# A nanobody on the DUF1918 domain-containing protein, change by change

The target is the DUF1918 domain-containing protein from Actinomycetes.

Target sequence: MKAQPGDWLVVHSHIEGRHDRRAEILATGPDGEPPFTVRWTDDEHEGLFFPGPDSQILTPAEQAAHARAEAELIDRVQATIGRTTTDR

Starting nanobody, numbered sequentially along the chain: QVQLVESGGGLVQAGGSLRLSCAASGRTFSINAMGWFRQAPGKERESVAAIIIGYNYLHYADSVKGRFTISRDNSKNTVYLQMNSLKPEDTAVYYCAAVTGSASTEPRDWDYWGQGTQVTVSS

Predicted complex (target, then binder):
Amino acid sequence: MKAQPGDWLVVHSHIEGRHDRRAEILATGPDGEPPFTVRWTDDEHEGLFFPGPDSQILTPAEQAAHARAEAELIDRVQATIGRTTTDR
Amino acid sequence: QVQLVESGGGLVQAGGSLRLSCAASGRTFSINAMGWFRQAPGKERESVAAIIIGYNYLHYADSVKGRFTISRDNSKNTVYLQMNSLKPEDTAVYYCAAVTGSASTEPRDWDYWGQGTQVTVSS
């Protein structure tokens, strides 16, 4: 599994239904190989990472597209909440 | 399901040596990494050494490089930590850990843990 600095990592949990974790890839081994140096979005901690079958690499463009889709979903949820508030 | 049992901890003088063992049982064929973490009083659990099986990669914390050696007995699903030139700063509870997915230096990425073994290094 290869990556470049600036790519993103998603780690899926299958054991207890935990939420996916995301990290920015800051550095790679030679030729884009693991280990990766990553910064986790939830606590901004940096560390080494060795990808397994539970992980996926995203390009910056793919990560940006995912962020836009999440923002659009949040806007729809907030609009629904606004319609259920009876002060109108 | 994976179970881990540590042994080999104890009290030792500075400059001395200890060898820790961790025996894995259960679904050991699915293990992608095994390693050692440690936790000193008032501190967070930290990575010490790991074997990343699929990548044939050995990881060591900077504080233990050149003094500690991790090894694996393939026939027994057992991992060892040879600790030489021990310092009082090495005093901690040492935990064996294993993971079936991705591996990292973060304790939260490791799925299976032993109960821990105390290592105390006196000056």

Nothing here was measured: the structures are computed, and the effect of each mutation is inferred from how a structure prediction model judges the interface.

## CDR3 along Phe49 and Phe50

I'd welcome your opinion on whether p.Ile52Leu, p.Ala103Met and p.Ser104Leu together push the nanobody's affinity up or down. In the parent, Ile52 in CDR2 packs on the target's Phe50. In CDR3, Ala103 pairs with Phe50 backbone to backbone, and Ser104 rests on the target's Phe49.

Down, and by a large margin, the model predicts; the parent stays. It finds no pose it can trust, so the new contacts can't be read. A likely reason is crowding, since two small CDR3 residues become much bulkier at once.

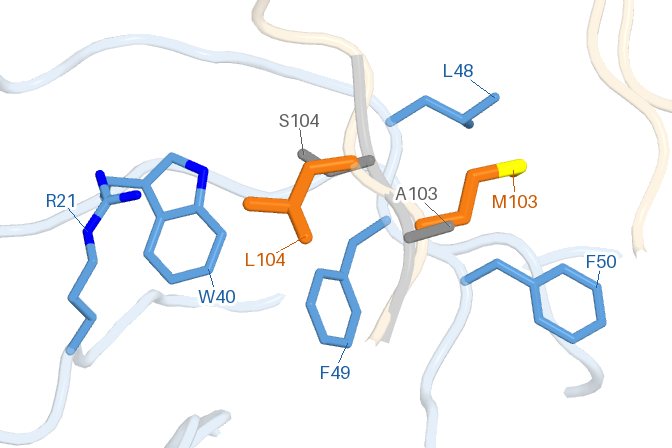
Close-up of p.Ala103Met and p.Ser104Leu near the target's Phe49 and Phe50, with old side chains gray, new ones orange and target residues blue. In every panel, a dashed line is a polar contact in that particular model; only those that persist from model to model count as bonds in the text.

p.Asn32Leu, p.Ser102Gly and p.Glu106Asp: keep or toss, binding-wise? The binder's Asn32, in CDR1, only grazes the target's Pro53. Ser102 packs on Phe49 and Pro51, and its side chain hydrogen-bonds the backbone of Gly52. It also holds Asp54 through both backbone and side chain. Glu106 packs on and hydrogen-bonds the target's His45.

Toss; predicted binding worsens greatly, and the parent is unchanged. The modelled placement is too uncertain to list contacts. Glycine has no side chain to replace serine's hydrogen bonds, which probably hurts, though the three mutations aren't separated.

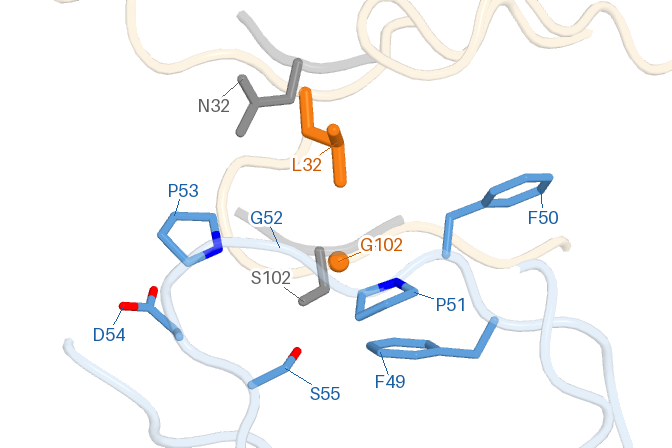
Close-up of p.Ser102Gly and p.Asn32Leu, with the target's Phe49, Pro51, Gly52, Pro53 and Asp54 drawn.

## CDR2 beside Pro34 and Phe50

I only have budget for variants that improve binding. Does p.Gly54Phe with p.Tyr55Ile qualify? Gly54 has no steady contact with the target. Tyr55 packs on the target's Pro34 and Phe50, and its side chain hydrogen-bonds the backbone of Pro51.

It doesn't; predicted binding is flat, and the parent stays. Phe54 now packs on the target's Phe50, Pro51 and Gly52, while Ile55 makes only slight contact with Pro34 and Phe50. The binder's His59 and Ala103 also gain packing on Phe50. Perhaps the new aromatic contacts roughly repay the loss of tyrosine's.

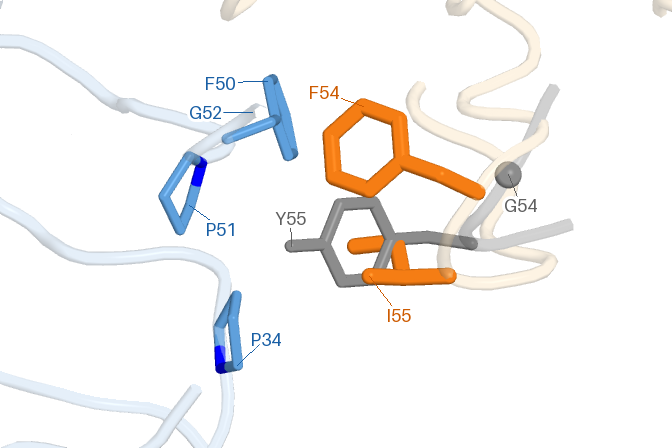
Close-up of p.Tyr55Ile and p.Gly54Phe, with the target's Pro34, Phe50, Pro51 and Gly52 drawn.

If you have time, could you check for me whether p.Asn32Ser plus p.Ser102Lys gives the target a stronger partner than the parent? Asn32 still just grazes Pro53, and Ser102 still has its full set of contacts with Phe49, Pro51, Gly52 and Asp54.

No, a much weaker one, by prediction, so the parent holds. No dependable pose emerges. Lysine could in principle attract Asp54, but it is far longer than serine and probably doesn't fit where the small hydroxyl sat.

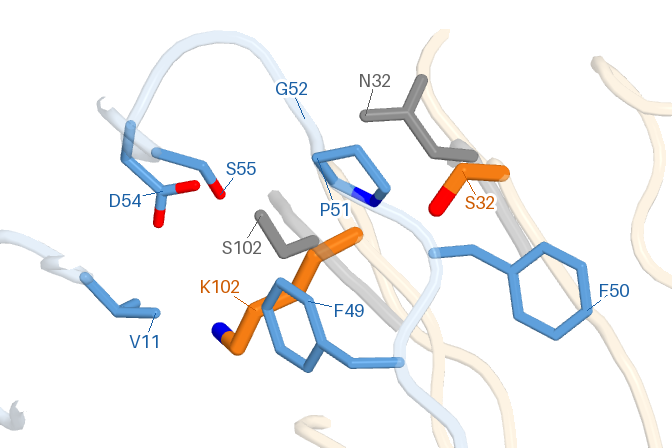
Close-up of p.Ser102Lys and p.Asn32Ser, with the target's Phe49, Pro51, Gly52 and Asp54 among the residues drawn.

Imagine a version of this binder that differs from the parent only by p.Tyr55Phe and p.Ala103Pro. How would its affinity for the target compare? The first mutation removes the hydroxyl from a side chain that packs on Pro34 and Phe50 and bonds to Pro51's backbone. The second changes the residue paired with Phe50 through the backbone.

Far lower than the parent's, the model expects, and the parent is kept. The interface can't be placed with confidence. Proline is a poor candidate for a position held by backbone hydrogen bonding, so it is the likelier culprit, though not a proven one.

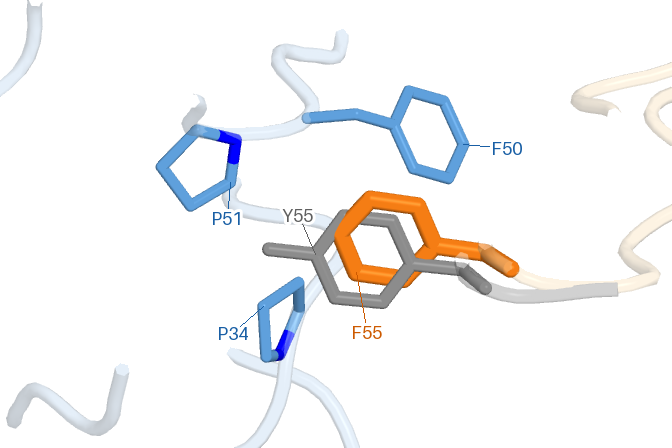
Close-up of p.Tyr55Phe, with the target's Pro34, Phe50 and Pro51 drawn.

Would you say p.Tyr55Thr and p.Ala103Ser push the affinity up or down? The same two positions change, with the same starting contacts: Tyr55 on Pro34, Phe50 and Pro51, and Ala103 on Phe50's backbone.

Down, the prediction says, plainly but not drastically; the parent stays. Thr55 has no steady contact, while Ser103 keeps the backbone pairing with Phe50. His59 gains packing on the target's Leu48, but Arg108 loses its packing on Arg21 and its salt bridge with Asp42. Those losses may contribute, but the contacts don't settle the cause.

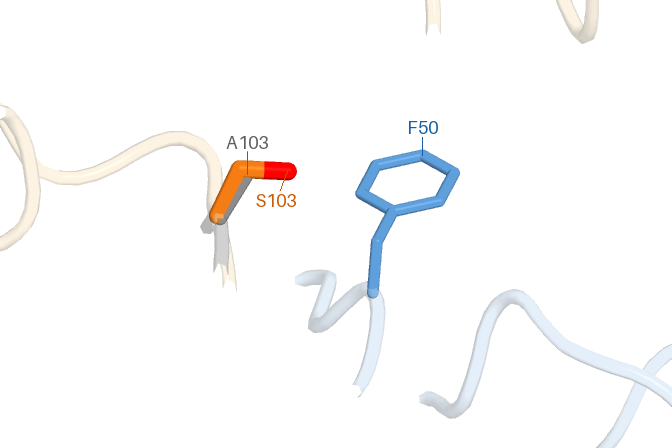
Close-up of p.Ala103Ser, with the target's Phe50 drawn.

## CDR1 near Pro53 and the far end of CDR3

p.Asn32Leu, p.Tyr55Asp and p.Asp109Asn: keep or toss? Asn32 grazes the target's Pro53, Tyr55 makes its usual contacts with Pro34, Phe50 and Pro51, and Asp109, late in CDR3, forms a salt bridge with the target's Arg21.

Keep; predicted binding improves, and this candidate becomes the parent. Leu32 packs on Pro53. Asn109 hydrogen-bonds Arg21 and packs on Trp40. Asp55 touches nothing steadily, while His59 and Ala103 gain packing on Phe50. The new contacts may outweigh the loss of tyrosine's, but no single mutation can take the credit.

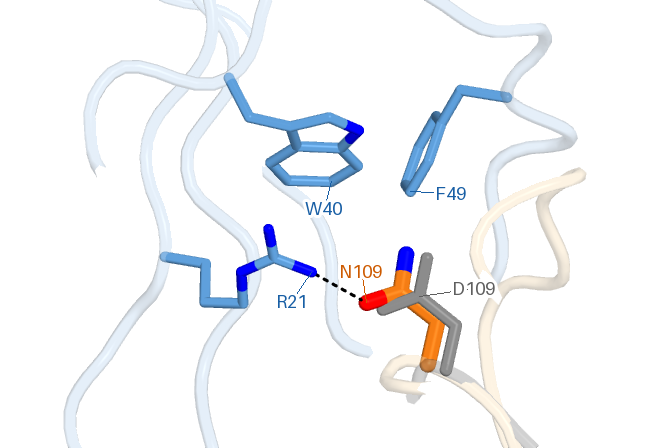
Close-up of p.Asp109Asn, with the target's Arg21, Trp40 and Phe49 drawn.

With a budget only for improvements, should p.Tyr57Phe, p.Ser102Gly and p.Glu106Pro be funded? Tyr57 packs on the target's Pro35 and Phe50, and Ser102 keeps its contacts with Phe49, Pro51, Gly52 and Asp54. Glu106 now packs on Trp40, with its negative charge uncomfortably near Asp43.

They don't qualify; binding is predicted to fall steeply, and the parent stays. The pose is unreliable. Losing Ser102's side chain again offers a plausible reason, but the other two mutations may share the blame.

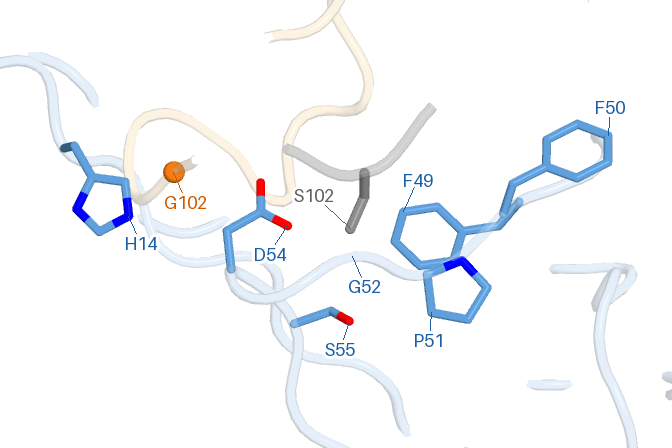
Close-up of p.Ser102Gly laid onto the earlier design's pose, with the target's Phe49, Pro51, Gly52 and Asp54 among the residues drawn.

Could you also check whether p.Leu32Ser, p.Ser104Thr and p.Asn109Asp make a stronger partner than the parent? Leu32 packs on Pro53, Ser104 packs on Phe49, and Asn109 hydrogen-bonds Arg21 and packs on Trp40.

Yes, a stronger partner, according to the model, and all three mutations carry forward. Yet the contacts look thinner: Ser32 has none that is steady, Thr104 lightly meets Leu48, Phe49 and Phe50, and Asp109 sits only loosely by Arg21. Thr105 loses its hydrogen bonds to Leu48's backbone. Glu106 does move clear of Asp43's like charge, but the contacts don't really explain the gain.

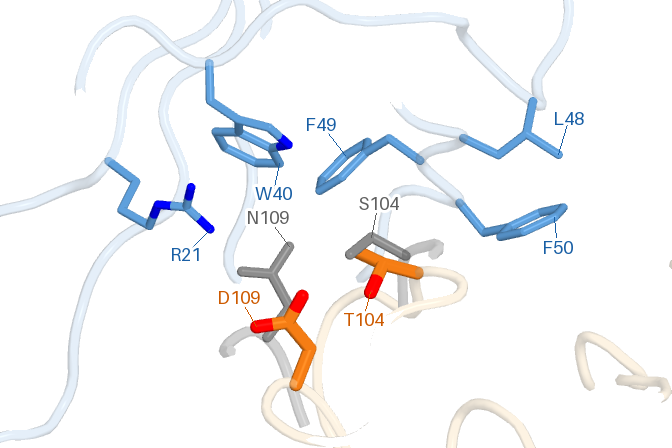
Close-up of p.Ser104Thr and p.Asn109Asp, with the target's Arg21, Trp40, Leu48, Phe49 and Phe50 drawn.

Picture the parent altered only by p.Ala103Met, p.Thr104Leu and p.Asp109Ile. How would its affinity compare? Ala103 pairs with Phe50's backbone and packs on its ring, Thr104 lightly meets Leu48, Phe49 and Phe50, and Asp109 lies near Arg21.

Much lower, by prediction; the parent remains. There is no credible pose to read. Large side chains at 103 and 104 probably crowd the close contact with Phe50, and isoleucine can't offer Arg21 a negative charge.

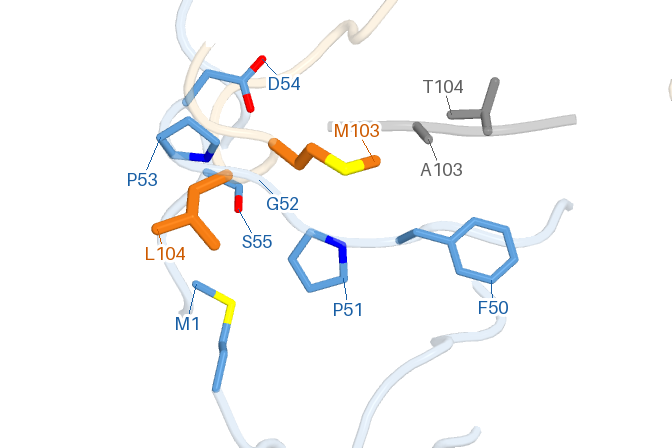
Close-up of p.Ala103Met and p.Thr104Leu laid onto the earlier design's pose, with the target's Phe50, Pro51 and Gly52 among the residues drawn.

## CDR2 over the Pro51 to Pro53 loop

Do p.Gly54Phe and p.Asp55Ile push affinity up or down? In the current parent, neither Gly54 nor Asp55 has a steady contact with the target.

Up, the model predicts, and both mutations are carried forward. Phe54 packs on the target's Pro51, Gly52 and Pro53, and Ile55 packs on Pro34 and Pro51. Greasy side chains suit this proline-rich surface better than a bare glycine and a charged aspartate, which is the likely reason. The same pair gave no gain when it replaced a tyrosine that already had contacts.

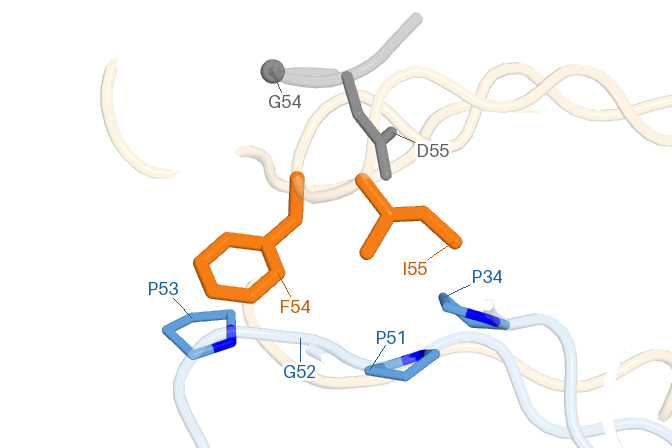
Close-up of p.Gly54Phe and p.Asp55Ile, the old binder laid onto the new pose, with the target's Pro34, Pro51, Gly52 and Pro53 drawn.

p.Ile55Tyr, p.His59Met and p.Ala103Val: keep or toss? Ile55 packs on Pro34 and Pro51, His59 packs on Phe50, and Ala103 both pairs with and packs on Phe50.

Toss; predicted binding worsens, and the parent stands. Tyr55 packs on Pro34, Phe50 and Pro51 and regains the bond to Pro51's backbone. Met59 and Val103 keep their predecessors' contacts. However, Phe54 loses its packing on Pro51, Gly52 and Pro53, which may be the cost.

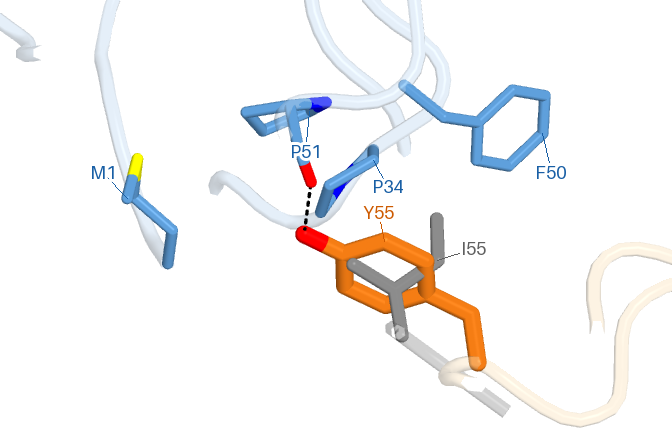
Close-up of p.Ile55Tyr, with the target's Pro34, Phe50 and Pro51 among the residues drawn.

## The CDR3 tip at Gly52 and Asp54

Do p.Thr100Asp, p.Ser102Lys and p.Thr105Ile earn a place in an improvements-only budget? Thr100 grazes Pro53, Ser102 holds Phe49, Pro51, Gly52 and Asp54, and Thr105 packs on Leu48 and Phe50.

They don't; binding is expected to drop sharply, and the parent is untouched. The model can't settle the complex. Lysine's length at 102 is again a reasonable suspect, and an aspartate at 100 adds negative charge to a region that already has Asp54.

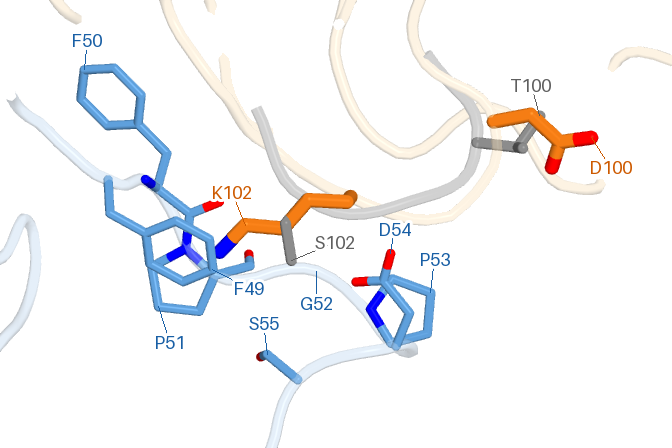
Close-up of p.Ser102Lys and p.Thr100Asp laid onto the earlier design's pose, with the target's Pro51, Gly52, Pro53 and Asp54 among the residues drawn.

Is the parent with p.Thr100Ser and p.Ala103Leu a stronger partner for the target? Thr100 only skims Pro53, while Ala103 is tight against Phe50 through backbone and side chain.

No, a far weaker one, in the model's view; the parent stays. Its contacts can't be trusted. Threonine to serine is a small change, so leucine's bulk against Phe50 is the likelier problem.

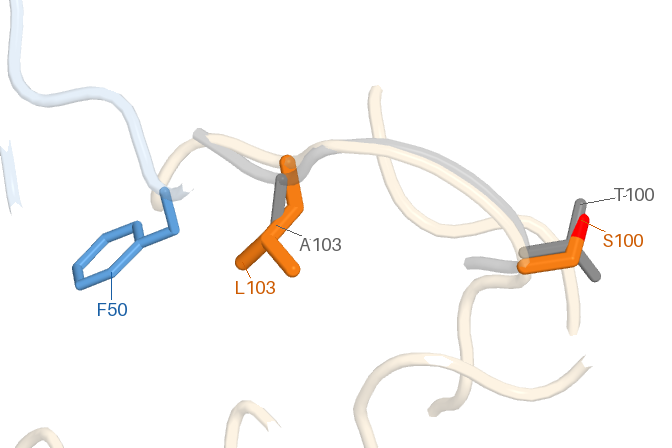
Close-up of p.Ala103Leu and p.Thr100Ser, with the target's Phe50 drawn.

Suppose only p.Ser32Asn and p.Asp109Thr separate a candidate from the parent. Where would its affinity land? Ser32 brushes Pro53, and Asp109 lies loosely by Arg21.

Lower than the parent's, by prediction, so neither mutation is kept. Asn32 packs on Pro53, Thr109 stays loosely by Arg21, and Ile55 gains packing on Phe50. Contacts alone would not suggest a loss; the missing negative charge opposite Arg21 is one possible reason.

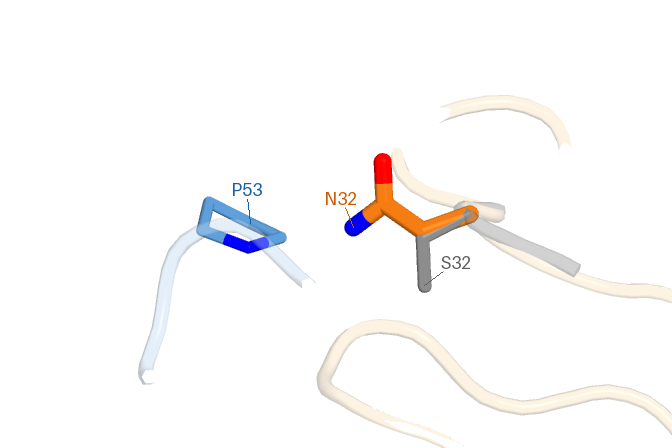
Close-up of p.Ser32Asn, with the target's Pro53 drawn.

Up or down for p.Gly101Ser, p.Ser102Gly and p.Thr105Ile? Gly101 skims Gly52, Pro53 and Asp54. Ser102 has its packing and hydrogen bonds there, and Thr105 packs on Leu48 and Phe50.

Down, steeply, the model predicts, and the parent holds. No firm pose results. Moving the serine one place along probably doesn't restore the hydrogen bonds lost at 102.

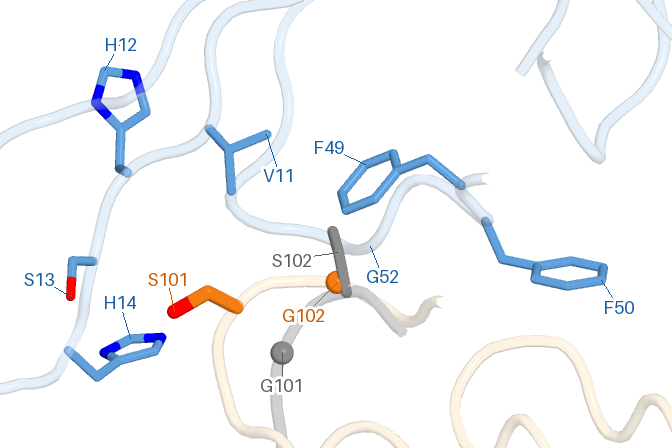
Close-up of p.Ser102Gly and p.Gly101Ser, with the target's Phe49, Phe50 and Gly52 among the residues drawn.

p.Ser32Gly, p.Ala103Val and p.Arg108Tyr: keep or toss? Ser32 grazes Pro53, Ala103 pairs with and packs on Phe50, and Arg108 forms a salt bridge with the target's Asp43 despite lying near the like-charged Arg21.

Toss; predicted binding falls far, and the parent remains. The pose is not dependable. Tyrosine can't replace arginine's positive charge beside Asp43, a probable but unisolated cause.

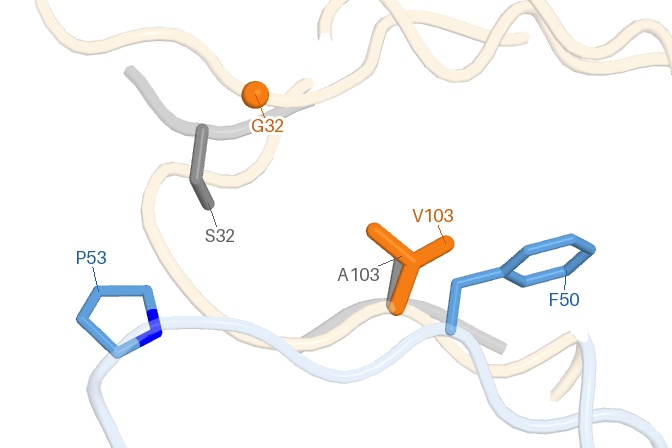
Close-up of p.Ala103Val and p.Ser32Gly, with the target's Phe50 and Pro53 drawn.

## The whole interface

Which design ends up best? The one that took on Phe54 and Ile55. Against the starting nanobody it carries p.Asn32Ser, p.Gly54Phe, p.Tyr55Ile and p.Ser104Thr, and its predicted binding is far better.

Final design: QVQLVESGGGLVQAGGSLRLSCAASGRTFSISAMGWFRQAPGKERESVAAIIIFINYLHYADSVKGRFTISRDNSKNTVYLQMNSLKPEDTAVYYCAAVTGSATTEPRDWDYWGQGTQVTVSS

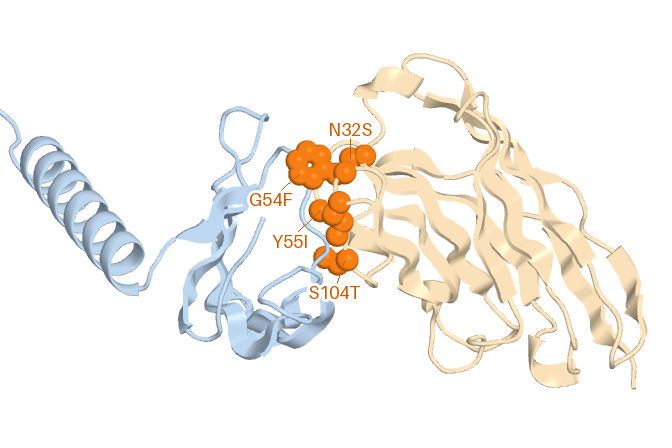
The whole final complex, target pale blue and binder pale orange, with the side chains that differ from the start as orange spheres.

What does this target want from a binder? The predictions favor a small, hydrogen-bonding serine at 102, reaching Gly52 and Asp54; every candidate with glycine or lysine there falls far. They favor alanine at 103, close against Phe50. All replacements there coincide with losses, though always alongside other mutations. At 104, threonine appears in a gain and leucine only in steep losses.

In CDR2, the proline-rich surface favors hydrophobic side chains at 54 and 55, with Ile52, Tyr57 and His59 around Phe50. Position 55 is tolerant, so its effect depends on its neighbours. In CDR3, keeping Thr105, Glu106 near His45 and Arg108 beside Asp43 looks prudent, but none was tested alone. Position 109 favors a polar partner for Arg21, either aspartate or asparagine. Position 32 gives no clear rule. Above all, avoid bulk or lost hydrogen bonds at the CDR3 tip.